# Mutating a nanobody against a twin-arginine translocation pathway signal protein

The target is a twin-arginine translocation pathway signal protein from Pseudomonadota: MPKFVISRRQFCAVAAAAALARPLSAFAKPIQGPSSIEALLERARHALAIHGSRIARDDVIGLVDFGAPSHQPRFHIIELATGRAERVLVAHGRGSDPAHSGWLRSFSNQPGSKASSAGAYLTGALYEGQHGRSRRLIGLDESNSNAEARALVIHAADYVSPAMVTRFGKIGRSEGCLAVAAADRETVLDRLGPGRLIYVDKA

The binder is a nanobody, numbered sequentially along its chain, and starts as: QVQLVESGGGLVRTGGSLRLSCAASGSDGVIVSVKWYRQAPGLQREWIATIYFDGTTEYASSVEGRFTGSRENEETVYLYLNNLEPEDTAVYYCEVSSFFDDDRYWGQGTQVTVSS

This is the structural model for those sequences.
């Protein structure tokens, strides 16, 4: 899996430029901010601070960037002390992408929506279900408070693989679970054991 | 939605061979993976083989070396049953994973009967 190290210098330089932006309708993109992954990591660190009493292990976290298309490895497993990251494919919920464009369009916490929900998740116990070995997810934020009621888990799915990316330019969709490739399941479940943070958002 | 048809079962003597077919159709008739199961009378359904999208395969130890799965195309997968024994007598089912939803699809099964 490719590794990615997030630069603090990159973050600082971009932040200094933001005050001069002038928003215009149908216009140029906002002025330069931190990279999408650096912005999400900052939000994840904030989530660690807020939920610190519930998150027992903070050396390795998961970070899911649903601003990236499904064909990109967008589930980051990050060692916080070093910034070293592993990246794997992860599906979003079909309710978040009804057209199956490969791009998440919206989040939802509603039971029955089949959508991904944004926010901080606490990893729970292993669970043997219809998708095999799975890790339970507990929603820590209002935006994902129904995670347990919705039975959201990390699981493997055969519609998540490099072969799907090659054939379709996108992967399949879950019903809101974090579905990963079978080849990546054991690594993800091992690195993101119980008591850890997985932060899900889009920049 | 995916519709499945298993076929290719029948009566065969010990040592004989059959080719089972799992064919998907419907608006989303792309087979991502096929899992073959069998169920003998009075027994639980037993997983026997998986054929993945890229054509790679896994087998249960009870059939490894005798059964071979192969992908014909995105809609059709075969399971070749060789060197059949009476203990292989069962209804054989395919379960299909689709690209377009997270549901599992099953056919009605095809009977394999191996006579001594």
């Amino acid at each position: 899996m490719p590794k990615f190290v997030i630069s603090r210098r990159q973050f600082c330089a971009v932040a200094a430029a933001a005050a001069l932006a002038r928003p215009l309708s149908a216009f140029a993109k906002p002025i330069q901010g931190p990279s999408s992954i650096e912005a999400l990591l900052e939000r994840a660190r904030h989530a660690l601070a807020i939920h610190g009493s519930r998150i027992a292990r903070d050396d390795v976290i998961g970070l899911v960037d649903f601003g990236a298309p499904s064909h990109q490895p967008r589930f980051h497993i990050i060692e916080l002390a070093t910034g070293r990251a592993e990246r794997v494919l992860v599906a979003h919920g079909r309710g978040s992408d009804p057209a199956h464009s490969g791009w998440l369009r919206s989040f939802s916490n509603q039971p029955g929506s089949k959508a991904s929900s944004a926010g901080a998740y606490l990893t729970g116990a292993l669970y043997e279900g219809q998708h095999g070995r799975s890790r339970r997810l507990i929603g820590l934020d209002e935006s994902n408070s129904n995670a347990e009621a919705r039975a959201l888990v990390i699981h493997a799915a055969d519609y998540v693989s490099p072969a799907m990316v090659t054939r379709f330019g996108k992967i399949g969709r879950s019903e809101g679970c974090l579905a990963v490739a079978a080849a990546d399941r054991e690594t993800v479940l091992d690195r993101l054991g119980p008591g850890r943070l997985i932060y899900v958002d889009k920049a | 939605q995916v519709q499945l048809v298993e076929s290719g079962g029948g009566l065969v003597r010990t040592g004989g061979s059959l080719r089972l077919s799992c064919a998907a159709s419907g608006s989303d008739g792309v087979i991502v993976s096929v899992k073959w199961y069998r169920q003998a009378p009075g027994l639980q359904r037993e997983w026997i083989a998986t054929i993945y999208f890229d054509g790679t395969t896994e087998y249960a130890s009870s059939v490894e070396g005798r059964f071979t799965g192969s992908r014909e195309n995105e809609e059709t997968v075969y399971l070749y049953l060789n060197n059949l024994e009476p203990e292989d007598t069962a209804v054989y089912y395919c379960e299909v994973s689709s690209f377009f939803d997270d549901d599992r699809y099953w056919g009605q099964g095809t009977q394999v009967t191996v006579s001594s």

All structures and changes in binding described here are computed predictions, not measurements.

## 1. V32I + F53M

For the V32I + F53M variant, binding to the target probably deteriorates sharply. In the parent sequence, V32 in CDR1 packs against target D158 and M164, while F53 in CDR2 lies against the target's helical M164, R167 and F168. The variant has no reliable docked structure, so neither the added bulk nor the lost ring can be singled out. The parent sequence stays.

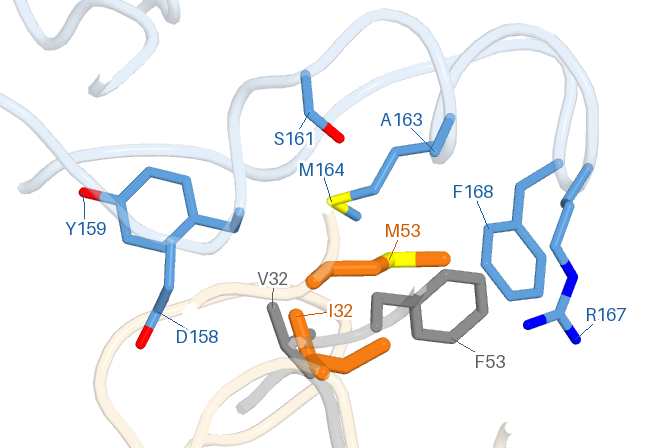
V32I and F53M near target D158, M164, R167 and F168, with old side chains gray, new ones orange and target residues blue. Each close-up shows one of several predicted models, with close polar atoms joined by dashes; the text goes by what most predictions agree on, which may be fewer bonds.

## 2. V30P + S33A

Upon V30P + S33A, the complex is predicted to form less readily. In CDR1, P30 packs against target F168, which valine only grazes, but A33 lacks the hydroxyl for serine's hydrogen bond to target D158. Binder S97 picks up a bond to that aspartate, apparently without making up the loss, although the rigid proline could also be costly. Neither mutation is kept.

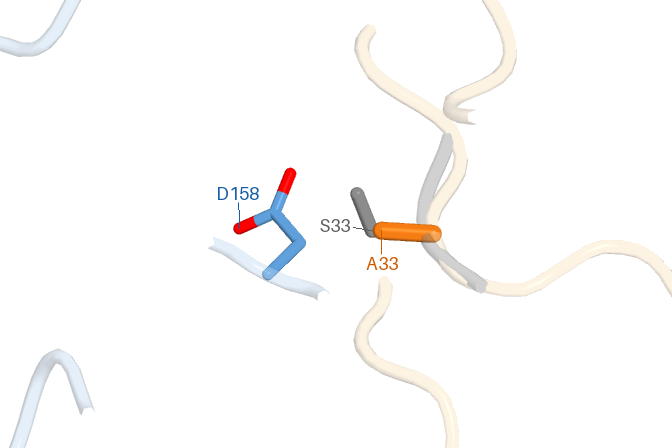
S33A beside target D158.

## 3. F53H + F99K + D102E

Introducing F53H + F99K + D102E is expected to lower binding greatly. In the parent's CDR3, F99 nestles among target H100, M164, F168 and K170 to G172, and D102 hydrogen-bonds to target Y159. Replacing both phenylalanines with polar residues may strip away too much hydrophobic contact, but no dependable pose emerges to confirm this. The mutations are dropped.

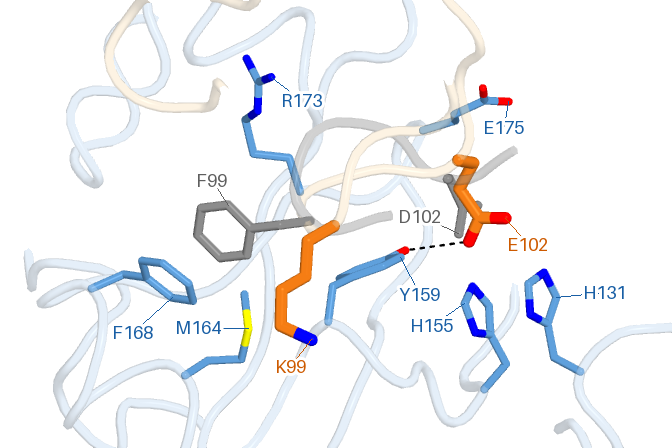
F99K and D102E near target Y159, M164, F168 and E175.

## 4. V32Y + D102Y

Swapped into the parent sequence, V32Y + D102Y severely impairs predicted binding. Both mutations put a large ring where a small residue meets the target, V32 at D158 and D102 at Y159. Crowding is plausible, though the variant cannot be placed with confidence. The parent sequence stands.

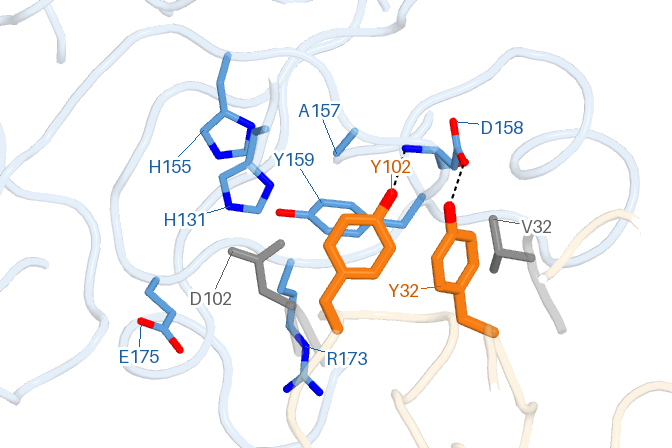
V32Y and D102Y near target H131, D158, Y159 and E175.

## 5. V32H + F53E

For the V32H + F53E variant, binding probably persists about unchanged. The nanobody shifts, however: E53 trades aromatic packing for a salt bridge to target R167, and H32 has no lasting contact. Binder S33 and K35 let go of target D158, while binder D28 reaches target H100 and K170. The new polar contacts seem to offset the losses, and the parent sequence is retained.

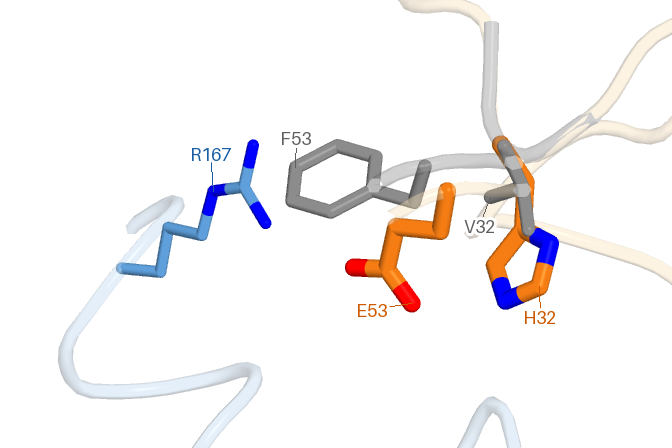
V32H and F53E with target R167, the old binder laid onto the new pose.

## 6. S98T + F100Y

Upon S98T + F100Y, the modelled complex forms more readily. In CDR3, residue 98 only brushes target Y159, whether serine or threonine. Binder Y100 keeps the backbone hydrogen bond to target R173 and adds packing against target H100. That packing may help, or the branched threonine may steady the loop. Both mutations enter the parent sequence.

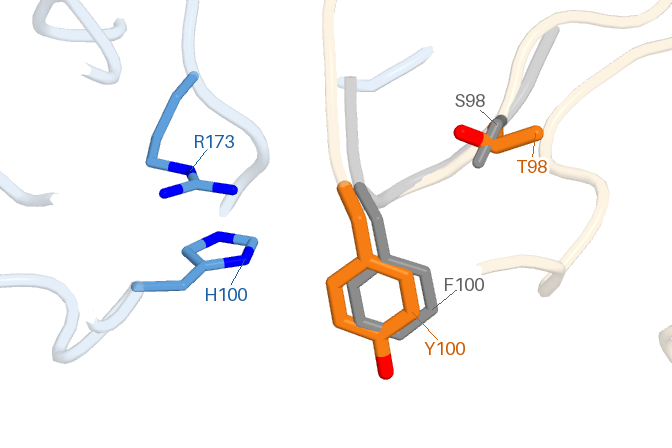
S98T and F100Y with target H100 and R173.

## 7. V30I + F53N + Y100W

Introducing V30I + F53N + Y100W is predicted to lower binding steeply. In the current parent sequence, V30 and F53 both rest on target F168, and Y100 meets target H100 and R173. Asparagine offers little hydrophobic surface, and the other replacements add bulk, but without a trustworthy pose the cause stays open. None is kept.

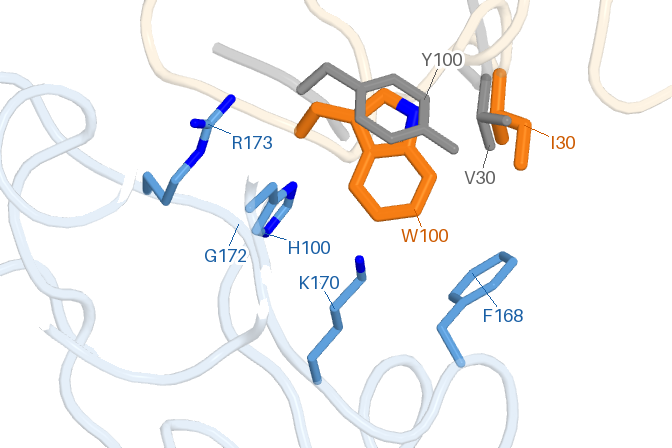
V30I and Y100W near target H100, F168 and R173.

## 8. F53Y + F99M

Swapped into the parent sequence, F53Y + F99M impairs computed binding. Y53 still lies against target M164 and R167 but loses F168, as does binder V30. M99 preserves the phenylalanine's contacts except for target M164. Thinner coverage of this hydrophobic patch may explain the decline, despite the conservative chemistry. Both mutations are set aside.

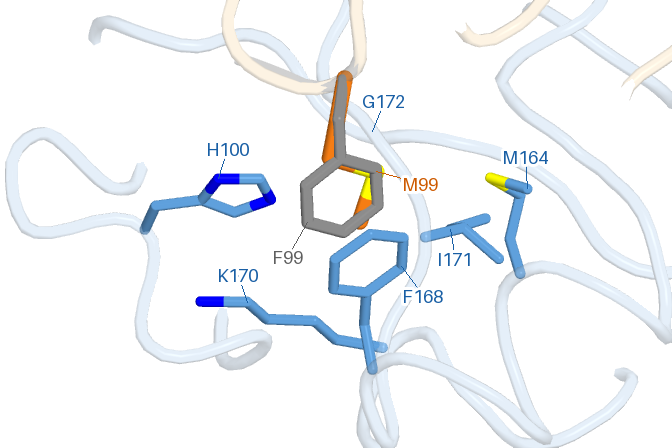
F99M among target H100, M164, F168 and K170 to G172.

## 9. S33R + F53I + F99Y

For the S33R + F53I + F99Y variant, binding probably deteriorates markedly. Arginine might seem a natural partner for target D158, but it needs far more room than the serine bonded there. Both phenylalanines facing target M164 and F168 change too, and no credible complex is available to separate the effects. The parent sequence carries on.

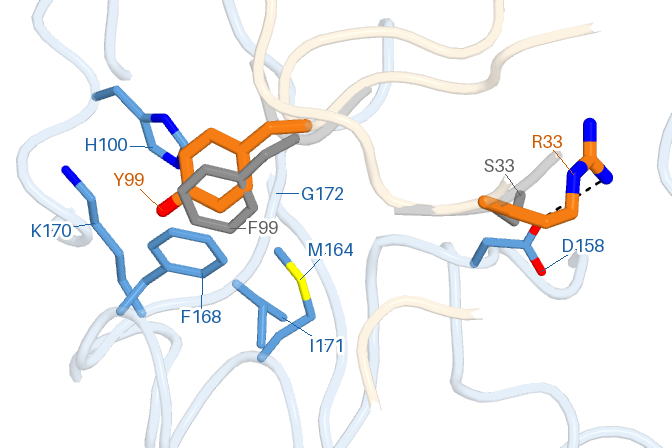
S33R and F99Y near target D158, M164 and F168.

## 10. F53T + Y100F + D103E

Upon F53T + Y100F + D103E, the complex is expected to form far less readily. The CDR3 mutations are modest: Y100 loses a hydroxyl, and D103, close to the like-charged target E175, stays acidic. Threonine, by contrast, is too short to replace the F53 ring against the target helix. That makes it the likeliest cause, though the pose is too uncertain to check. All are discarded.

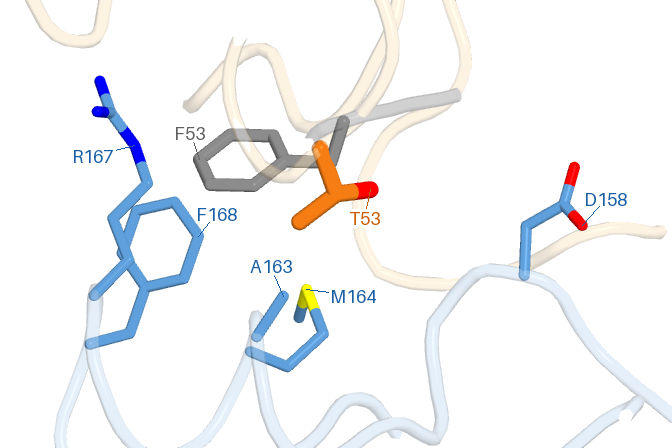
F53T near target A163, M164, R167 and F168.

## 11. Y52R + F99R + R104T

Introducing Y52R + F99R + R104T is predicted to raise binding. In CDR2, R52 adds a salt bridge to target D158, which tyrosine merely packs against, and reaches target A182. R99 keeps only target F168 from the phenylalanine's broad contacts, and T104 gives up a marginal touch on target Q130.

Elsewhere, binder F53 gains target A163, Y100 forms a backbone-to-backbone hydrogen bond with target R173, and D101 makes a salt bridge to that arginine. These gains plausibly outweigh the lost packing, though no single mutation can take the credit. All three join the parent sequence.

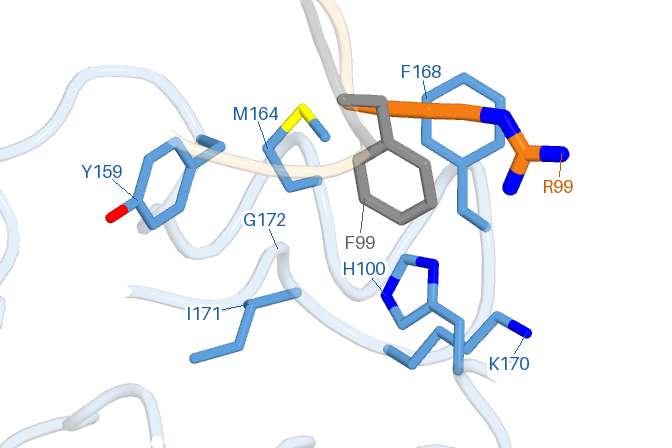
F99R near target H100, M164, F168 and K170 to G172.

## 12. Y100S + D102I

Swapped into the parent sequence, Y100S + D102I greatly impairs modelled binding. S100 loses the backbone bonds to target R173, suggesting that a large side chain helps position this backbone. I102 touches target R94 but abandons H131 and Y159, including the hydrogen bond to the latter. Binder D103 also loses the salt bridge it makes to target R94 in the parent. Neither mutation is carried forward.

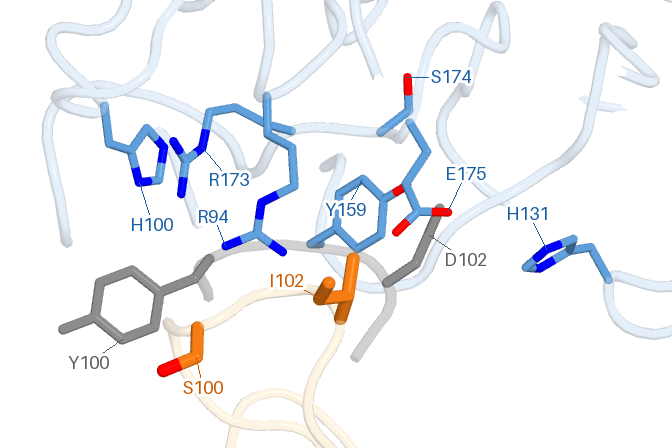
Y100S and D102I near target R94, H131, Y159 and R173.

## 13. R99L + D102P + D103E

For the R99L + D102P + D103E variant, binding probably deteriorates substantially. L99 regains packing on target H100 and M164, but P102 cannot hydrogen-bond to target Y159, and E103 disengages from target R94. Binder Y100 loses its backbone pairing with target R173, and D101 its salt bridge there. Extra hydrophobic contact apparently cannot replace this polar network, so the parent sequence stays.

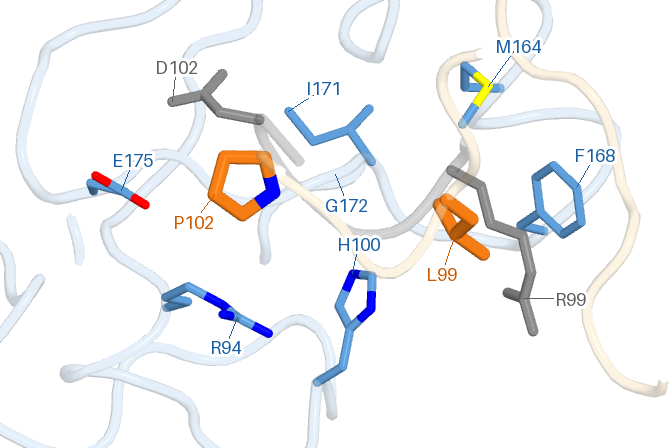
R99L and D102P near target R94, H100, M164, F168 and E175.

## 14. G29S + V32A

Upon G29S + V32A, the complex is predicted to form more readily. Residue 29 makes no stable target contact before or after. A32 stays against target D158 and exchanges M164 for Y159, while binder R99 now reaches target M164. Y100 loses a hydrogen bond to target R173 but keeps the backbone pairing. Alanine may let CDR1 settle more comfortably, or serine may restrain the loop. Both are adopted into the parent sequence.

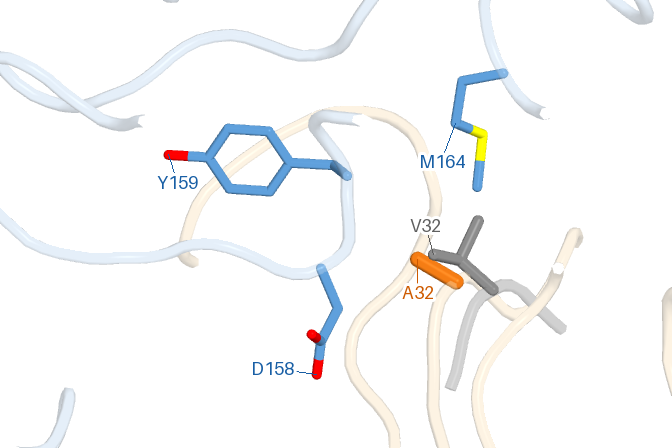
V32A beside target D158, Y159 and M164.

## 15. S33D + D101I

Introducing S33D + D101I is expected to lower binding drastically. S33D places a negative charge where serine hydrogen-bonds to the acidic target D158. D101I removes the carboxylate that now forms a salt bridge with target R94. Either could be damaging, and no convincing pose distinguishes them. Both are dropped.

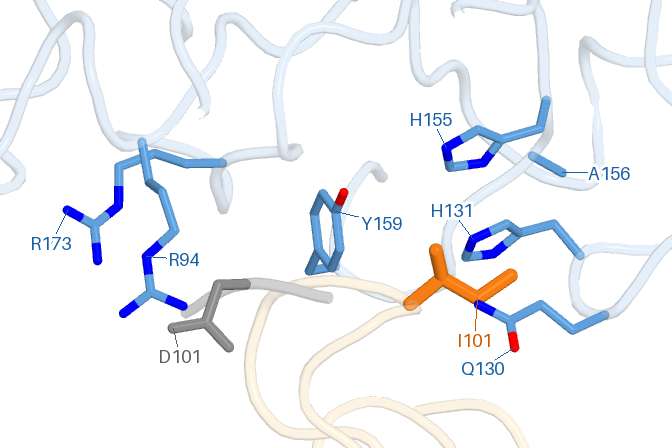
D101I near target R94, H131 and R173, with the variant laid onto the earlier design's pose.

## 16. Y100F + D103E

Swapped into the parent sequence, Y100F + D103E does not appreciably alter predicted binding. F100 retains the backbone pairing with target R173 and packs on target H100, while E103 barely reaches target R94. The tyrosine hydroxyl and the D103 salt bridge seem dispensable here, unless the effects cancel. This also supports suspecting F53T in variant 10, although its parent differs. The parent sequence is retained.

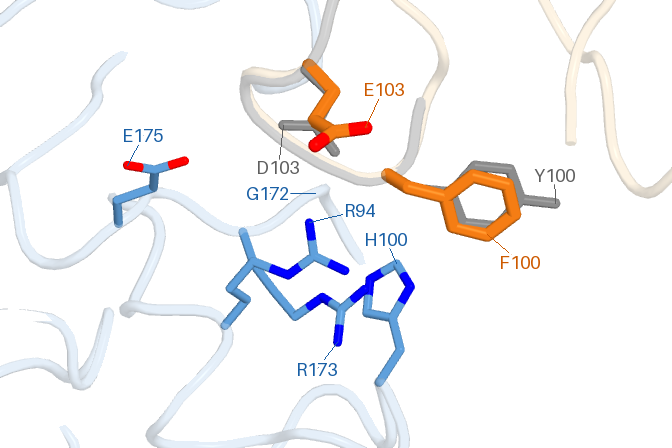
Y100F and D103E near target R94, H100, R173 and E175.

## The best design and what the target wants

Variant 14 is the best overall, with a confidently modelled interface and predicted binding far better than at the start. It carries G29S + V32A + Y52R + S98T + F99R + F100Y + R104T.

Its sequence is: QVQLVESGGGLVRTGGSLRLSCAASGSDSVIASVKWYRQAPGLQREWIATIRFDGTTEYASSVEGRFTGSRENEETVYLYLNNLEPEDTAVYYCEVSTRYDDDTYWGQGTQVTVSS

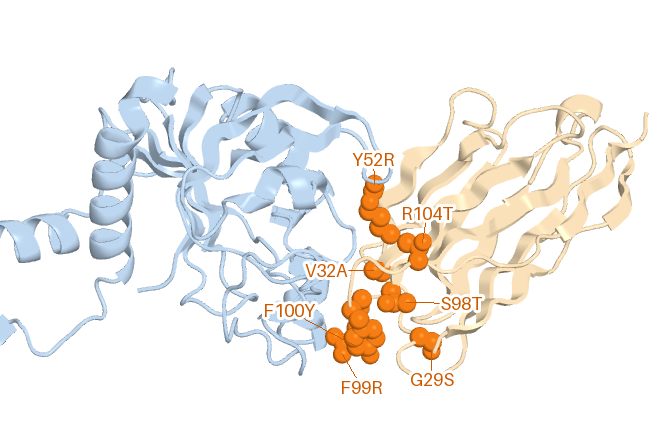
The final complex, with the target pale blue, the binder pale orange and side chains that differ from the start shown as orange spheres.

Around target D158, the predictions favor a small residue at binder position 32, serine as a hydrogen-bond donor at 33, and arginine at 52 for a salt bridge. On the helical patch from target A163 to F168, they favor phenylalanine at binder position 53, flanked by V30 on target F168 and framework E74 paired with target R167. Position 99 needs no ring, since arginine serves in the best design.

Further along CDR3, they favor tyrosine or phenylalanine at 100, with its backbone bonded to target R173, then aspartate at 101 to pair with target R94 and at 102 to hydrogen-bond to target Y159. Position 103 tolerates either acidic residue.

The predictions argue against bulk at binder position 32, replacing S33 or F53, shrinking residue 100, and putting nonpolar residues at 101 or 102. V32H + F53E holds level, but only in a shifted pose. Because every variant combines mutations, these preferences are inferences from the overall pattern.